Mutating an antibody Fv against Modifier of suppressor tRNAs

A methionine on one of the target's strands stands out at this site, because the starting antibody meets both its greasy side chain and its backbone. Around it lie a hydrophobic patch and several basic residues. The structures and outcomes here all come from a model's prediction of the interface, and none has been measured in a lab.

Target sequence: MYDVKRVIEICEEAYEKVEVVDMGNYTKIKTFYTKVCFFDEPCEMVCEYIVGVMESGIVVTRFKDKRMMVFKTIEEFSYWVGA

Starting Fv: VH: EVKLEESGGGLVQPGGSMKLSCAASGFLLIFLNMDWVRQSPEKGLEWVAEIEPEELGGAIHYAESVKGRFTVSRDDSKSSVYLQMNSLRAEDTGIYYCSGSGLDYWGQGTLVTVSA VL: QVVLTQSPGIMSASPGEKVTITCSASSSVYQIYWFQQKPGTSPKLWIYSTSKLASGVPARFRGSGSGTSYSLTISRMEAEDAATYYCQQDKGGLITFGGGTKLEIK

Here is the predicted structure of the unmutated complex.
Amino acid sequence: MYDVKRVIEICEEAYEKVEVVDMGNYTKIKTFYTKVCFFDEPCEMVCEYIVGVMESGIVVTRFKDKRMMVFKTIEEFSYWVGA
Amino acid sequence: EVKLEESGGGLVQPGGSMKLSCAASGFLLIFLNMDWVRQSPEKGLEWVAEIEPEELGGAIHYAESVKGRFTVSRDDSKSSVYLQMNSLRAEDTGIYYCSGSGLDYWGQGTLVTVSA
Amino acid sequence: QVVLTQSPGIMSASPGEKVTITCSASSSVYQIYWFQQKPGTSPKLWIYSTSKLASGVPARFRGSGSGTSYSLTISRMEAEDAATYYCQQDKGGLITFGGGTKLEIK
């Protein structure tokens, strides 16, 4: 059984908000954080990471970043998230 | 491992056109920012163009020396990036590399020679 | 656009010598990347974010600098370090490379 659900759970526990989309041949997870709150202004949520769960591994890129990280196992990904 | 392989180079006359392909394997292109970089003995390494995946904004940028003549595109379903080169000039001669993830990964290059 | 000037263009070093290659920017940049290229092969990312070694790069390599002045240093030259080294910057999304430094072994 593919462990996409486990990866989603890890993201949901670690990040304030996630959005999950089934792209067919991979699962896309967007994670969000609250931008710095200023006195008397509402906090704004922005996308921080895009996580791809695919046959070749778990890929993470920071939104608007040219570089990516690749994890070969859920254990490696979970360790990175908790660090 | 991510592997990048360029193809489509060769000899072309000035004013001619050529389309280069870059095939990615070992990974889906959908998360890779892809660049074209060329190299010649006289100019060294020269960045040519960049194309972002849609998820990162989908931006496309060109070096001033190629704007209006070159077009970069991607087909994520084929794990491929393309460089359409029109109105070719002698100074476009060089080895063309595709490069991914902010220039972390490089193909072996394909030679383009623009000569009468 | 930012022009990167590398110095020296060519140099030789004996095994065990300390080697320093410089990269000078025409205006301040945020970081410098270094690439190693051997004849007949494509460039390889060697140093990123000014000072961080790419995977598999020997610990004798060091990157440093800020503003307009950056360098790549080899603490003790090895024969396999003979190559051409390029610096690269990406300020404002505009990528430019230095002209290269060809490092030869004596």

Binder residues are marked HC (heavy chain) or LC (light chain), and unmarked residues belong to the target. Numbering is sequential along each chain. Each trial is made on, and compared with, the best design so far, called the working design.

Trial 1. LC G92D replaces a CDR-L3 glycine that has no steady target contact. The mutant is predicted to bind more tightly and becomes the working design. The aspartate makes no steady contact either, though HC F31 picks up V51 and HC E55 picks up Y26. Any benefit is presumably indirect.

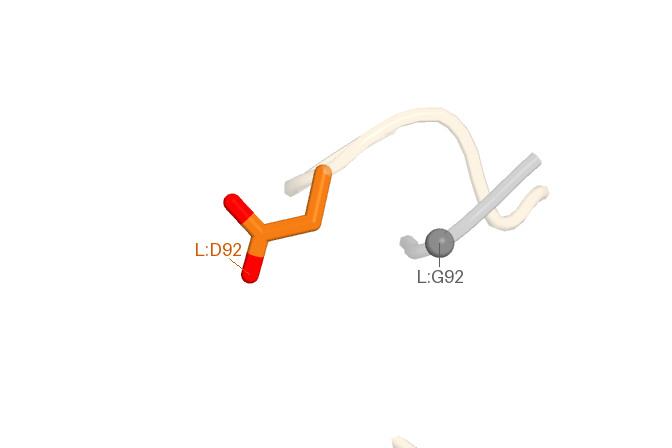
LC G92D has no target residue close enough to draw; in these close-ups the old side chain is gray, the new one orange and target residues blue. Only one of the repeated predictions is pictured each time, with dashes for its possible hydrogen bonds; the discussion ignores those that don't recur across predictions.

Trial 2. LC Y33F removes the hydroxyl from a CDR-L1 tyrosine with no lasting hold on the target. Predicted affinity is essentially unchanged, and the tyrosine stays. The phenylalanine is equally uninvolved, so the hydroxyl seems to matter little.

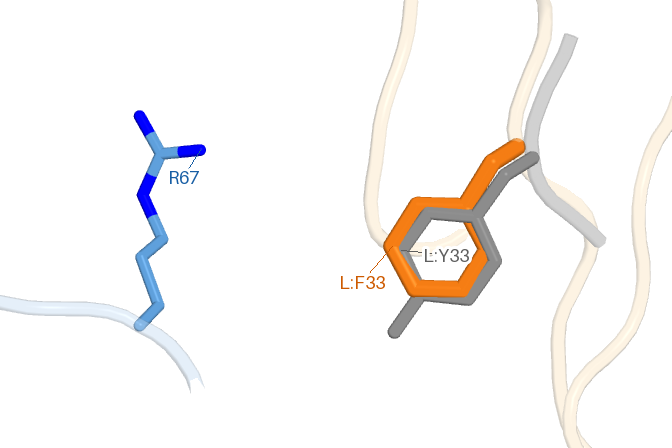
LC Y33F is shown with target R67.

Trial 3. HC F31V shrinks a CDR-H1 ring that rests on Y26, I50, V51, G52, M54 and V59, while its backbone hydrogen bonds to T61. Predicted affinity falls sharply, and the mutation is dropped. No reliable binding pose emerges. Valine is hydrophobic too, but probably too short to cover this broad patch.

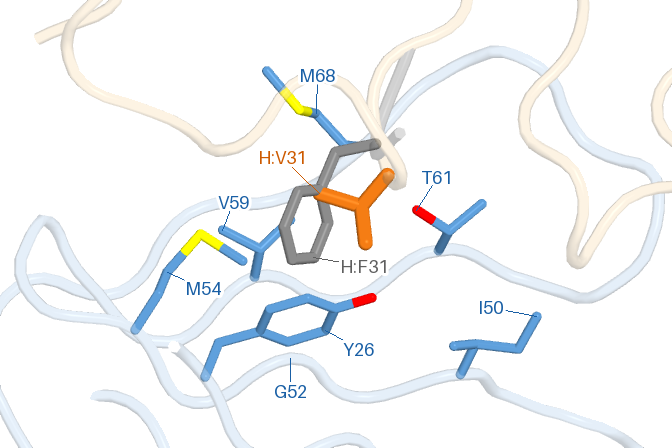
HC F31V is shown with target Y26, I50, G52, M54, V59, T61 and M68.

Trial 4. HC L56F and HC D104E come together. The CDR-H2 leucine lies against Y49, I50, T61, R62 and F63, and the CDR-H3 aspartate forms a salt bridge with R67. The pair is expected to enhance affinity, and both are kept. Each new residue retains its predecessor's partners, and HC E55 gains I50. A ring may fill the space better, but this trial cannot divide the credit.

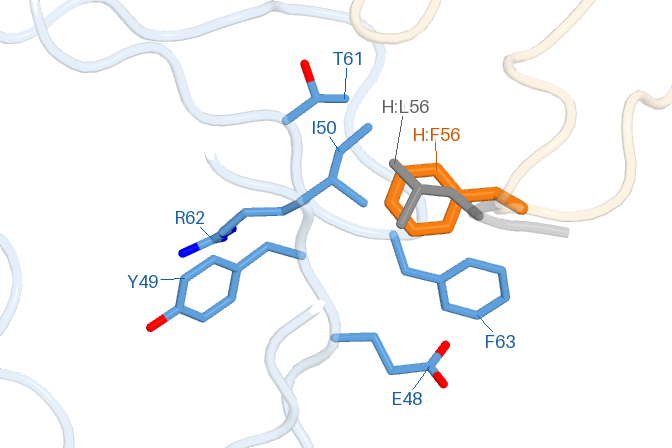
HC L56F is shown with target E48, Y49, I50, T61, R62 and F63.

Trial 5. HC F56Y adds a hydroxyl to the ring lying along Y49, I50 and T61 to F63. The result is a poorer predicted binder and is set aside. Tyrosine hydrogen bonds to T61 and the F63 backbone but loses Y49, while HC F31 loses I50 and V51. The new bonds apparently do not repay the lost packing.

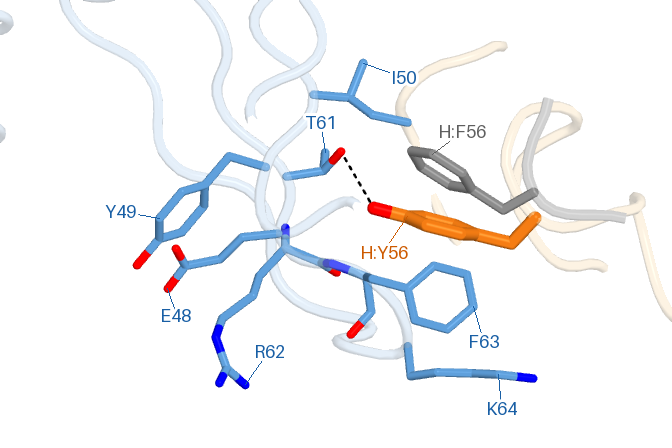
HC F56Y is shown with target Y49, I50, T61, R62 and F63.

Trial 6. HC E54K reverses a CDR-H2 charge that has no steady partner, and HC G102Q replaces a CDR-H3 glycine whose backbone hydrogen bonds to that of K66. Together they are predicted to be tolerated, without gain, so neither is kept. The lysine finds no steady partner either. The glutamine leans on K66 and R67, perhaps making up for the backbone bond it loses.

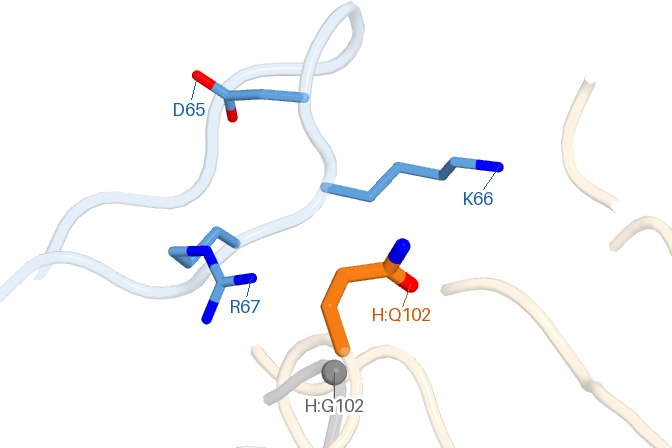
HC G102Q is shown with target D65, K66 and R67.

Trial 7. HC G102Q now comes alone, at the same glycine bonded to K66. This version is predicted to bind more weakly and is discarded. Glutamine touches only K66, the backbone bond is again missing, and HC F31 loses Y26. Glycine probably allows a closer backbone approach. HC E54K may have offset the cost in trial 6, though it makes no contact that explains how.

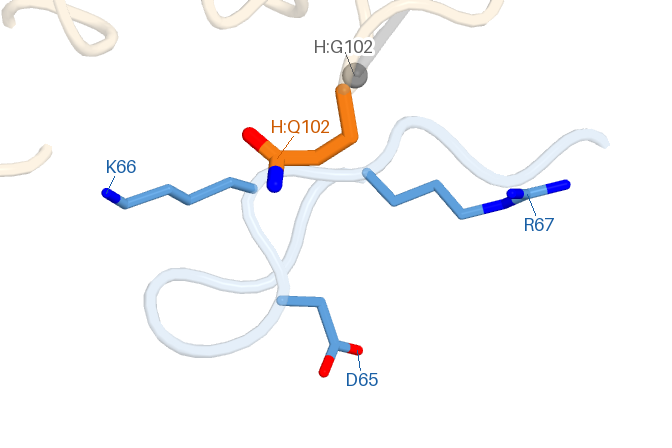
HC G102Q, made alone, is shown with target D65, K66 and R67.

Trial 8. HC F56W enlarges the ring beside Y49, I50 and T61 to F63. Predicted affinity holds level, so phenylalanine remains. Tryptophan keeps those partners, reaches C47 and hydrogen bonds to T61. As with tyrosine, HC F31 loses I50 and V51, but here the wider coverage may compensate.

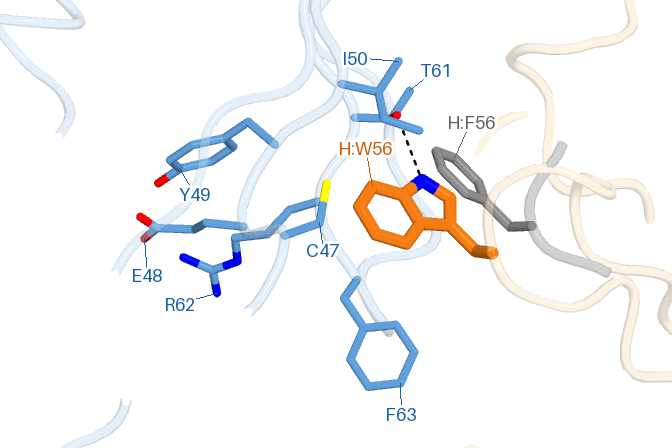
HC F56W is shown with target C47, Y49, I50, T61, R62 and F63.

Trial 9. HC G31 takes the place of phenylalanine in HC F31G, removing the ring that spans the patch from Y26 to M68. The mutation is predicted to be very damaging and is not adopted. Glycine only grazes I50, T61 and K66, the antibody shifts, and the salt bridge from HC E50 to K66 breaks. The ring seems to position the whole binder.

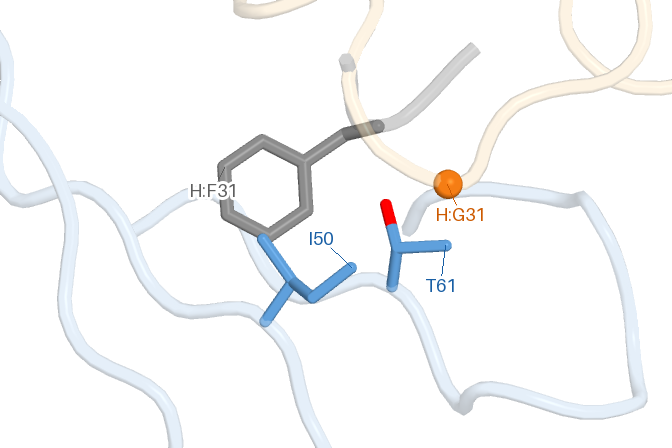
HC F31G is shown with target I50 and T61, with the old binder laid onto the new pose.

Trial 10. HC P53I replaces a CDR-H2 proline that makes no steady contact. Predicted affinity rises, and the mutation joins the working design. Isoleucine reaches I50 and T61, and HC N33 trades packing on K66 for hydrogen bonds to the D65 and K66 backbones. Added hydrophobic contact, a freer loop, or both could be responsible.

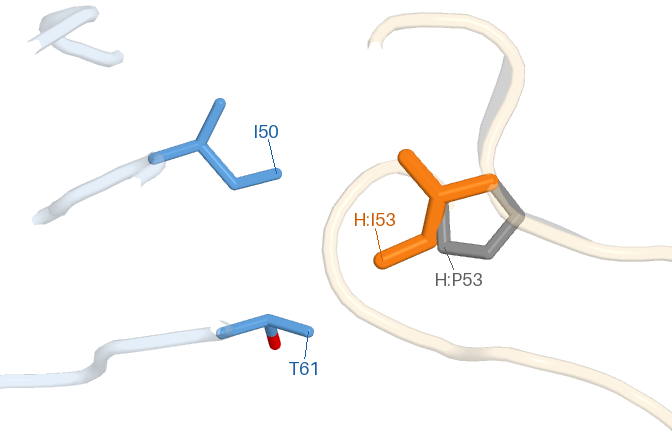
HC P53I is shown with target I50 and T61.

Trial 11. HC F31V returns, now alongside the newer CDR-H2 residues, with the original ring still covering Y26, I50 to G52, M54, V59 and M68. It is a far poorer predicted binder and is rejected. Again the model cannot place the antibody with confidence, suggesting that the intervening gains cannot stand in for this ring.

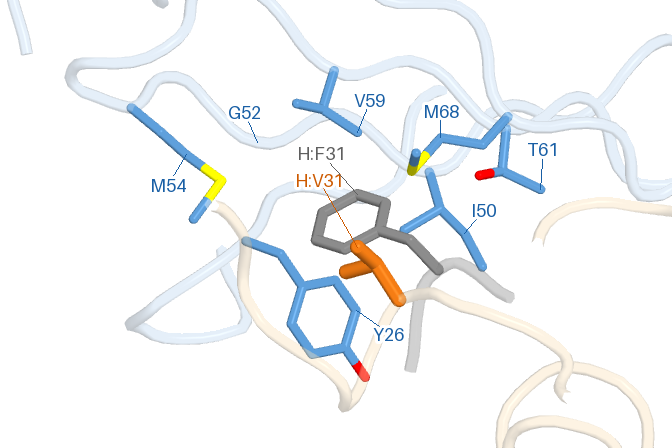
HC F31V in the updated design is shown with target Y26, I50, G52, M54, V59, T61 and M68.

Trial 12. HC F56H alters the ring touching E48 to I50 and T61 to F63, while HC E104W replaces the salt bridge partner of R67. The combination is expected to reduce affinity greatly, and neither is kept. Histidine holds only T61 to F63, and tryptophan rests on R67 with no charge to pair. Either loss could explain the drop.

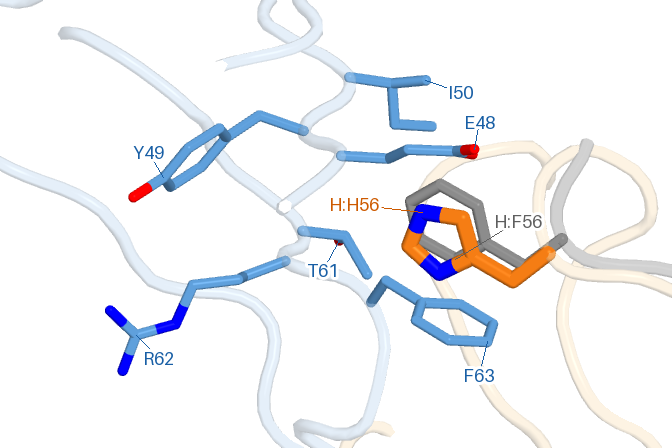
HC F56H is shown with target E48, Y49, I50, T61, R62 and F63.

Trial 13. HC F56L restores the starting leucine where the ring meets E48 to I50 and T61 to F63. Predicted affinity falls, so phenylalanine is retained. Leucine keeps all these partners except I50. This supports the idea that the larger ring contributed in trial 4.

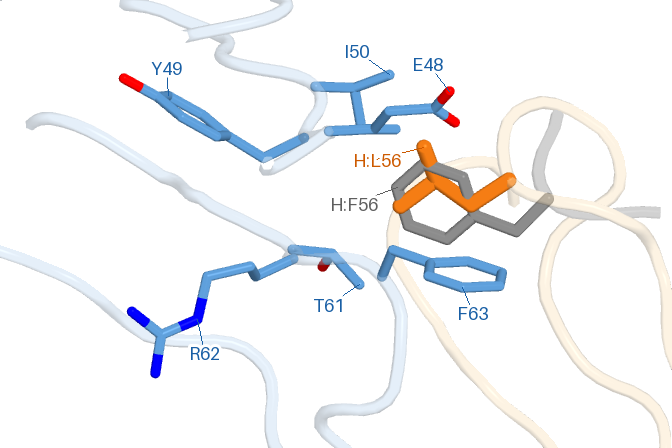
HC F56L is shown with target E48, Y49, I50, T61, R62 and F63.

Trial 14. HC L32Y puts an aromatic ring in place of the CDR-H1 leucine resting on M68. The mutant is predicted to bind far more weakly and goes no further. No dependable pose is found, perhaps because a rigid, bulky ring does not fit here.

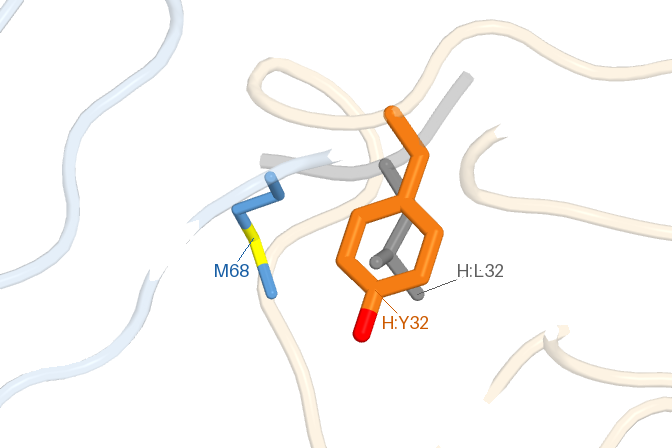
HC L32Y is shown with target M68.

Trial 15. HC L32M gives that same position against M68 an unbranched side chain. This is predicted to be advantageous and is carried forward. Methionine still touches only M68, and HC F56 loses I50, so the contacts do not explain the gain. A flexible chain may simply fit more snugly.

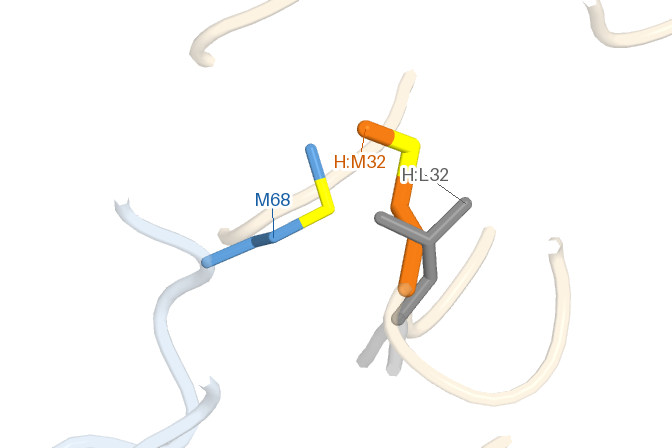
HC L32M is shown with target M68.

Trial 16. HC F31G removes the ring from the hydrophobic patch, and HC S101D replaces a CDR-H3 serine that hydrogen bonds to R67 and the M68 backbone. Predicted affinity plunges, and both are dropped. The model settles on no trustworthy pose. HC F31G was already very damaging in the trial 9 prediction, so the aspartate's share is unknown.

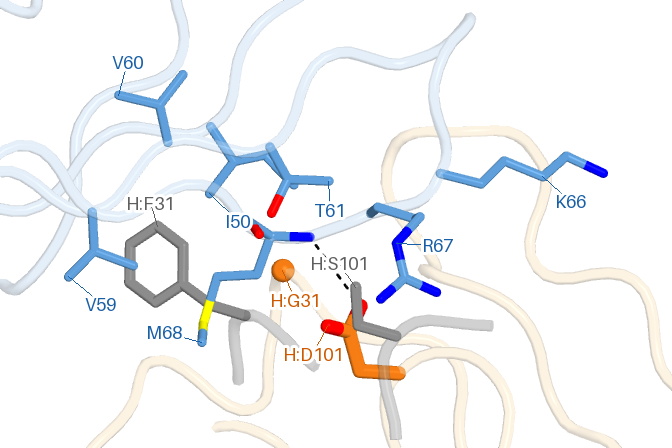
HC F31G and HC S101D are shown with target I50, V59, V60, T61, K66, R67 and M68.

Trial 17. HC N33H swaps a CDR-H1 asparagine that by now only brushes K66. It is about as good a predicted binder, and the working design stands. Histidine lies against K66 and hydrogen bonds to the D65 backbone, but these contacts seem to add little.

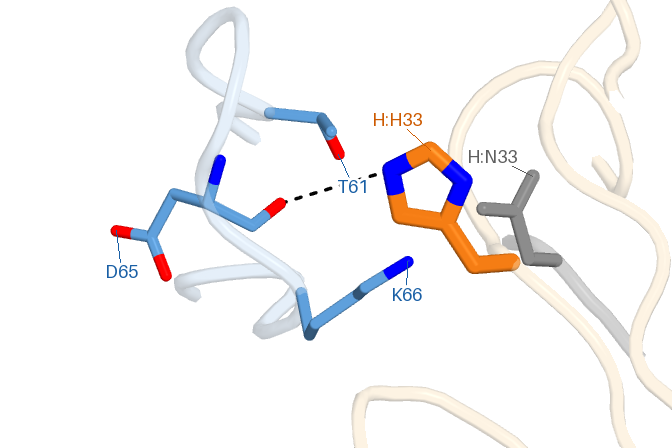
HC N33H is shown with target T61, D65 and K66.

The best design overall comes from trial 15 and carries LC G92D, HC L32M, HC P53I, HC L56F and HC D104E. It is predicted to bind much more tightly than the starting Fv, with a confidently modelled interface.

Final Fv: VH: EVKLEESGGGLVQPGGSMKLSCAASGFLLIFMNMDWVRQSPEKGLEWVAEIEIEEFGGAIHYAESVKGRFTVSRDDSKSSVYLQMNSLRAEDTGIYYCSGSGLEYWGQGTLVTVSA VL: QVVLTQSPGIMSASPGEKVTITCSASSSVYQIYWFQQKPGTSPKLWIYSTSKLASGVPARFRGSGSGTSYSLTISRMEAEDAATYYCQQDKDGLITFGGGTKLEIK

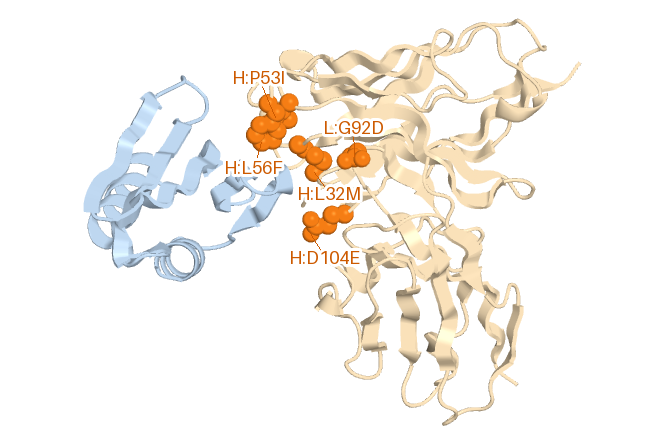
The final complex shows the target in pale blue, the binder in pale orange and the side chains that differ from the start as orange spheres.

Above all, the predictions favor phenylalanine at HC 31, covering the patch of Y26, I50, V51, G52, M54 and V59. Against M68 they favor a flexible hydrophobic chain at HC 32, with methionine ahead of leucine. Beside T61 and F63, they favor phenylalanine or tryptophan at HC 56. Isoleucine is preferred to proline at HC 53, although its contacts do not persist in the final model.

Around this core, the final model pairs HC E55 with K28 and HC E52 with K66, while HC S101 and HC G102 hydrogen bond along R67 and M68. An acid at HC 104 pairs with R67 in earlier models, but its value is never isolated. The predictions argue against small residues at HC 31, tyrosine at HC 32 or HC 56, and glutamine on its own at HC 102. Extra hydrogen bonds bring no predicted gain where they come at the expense of hydrophobic packing.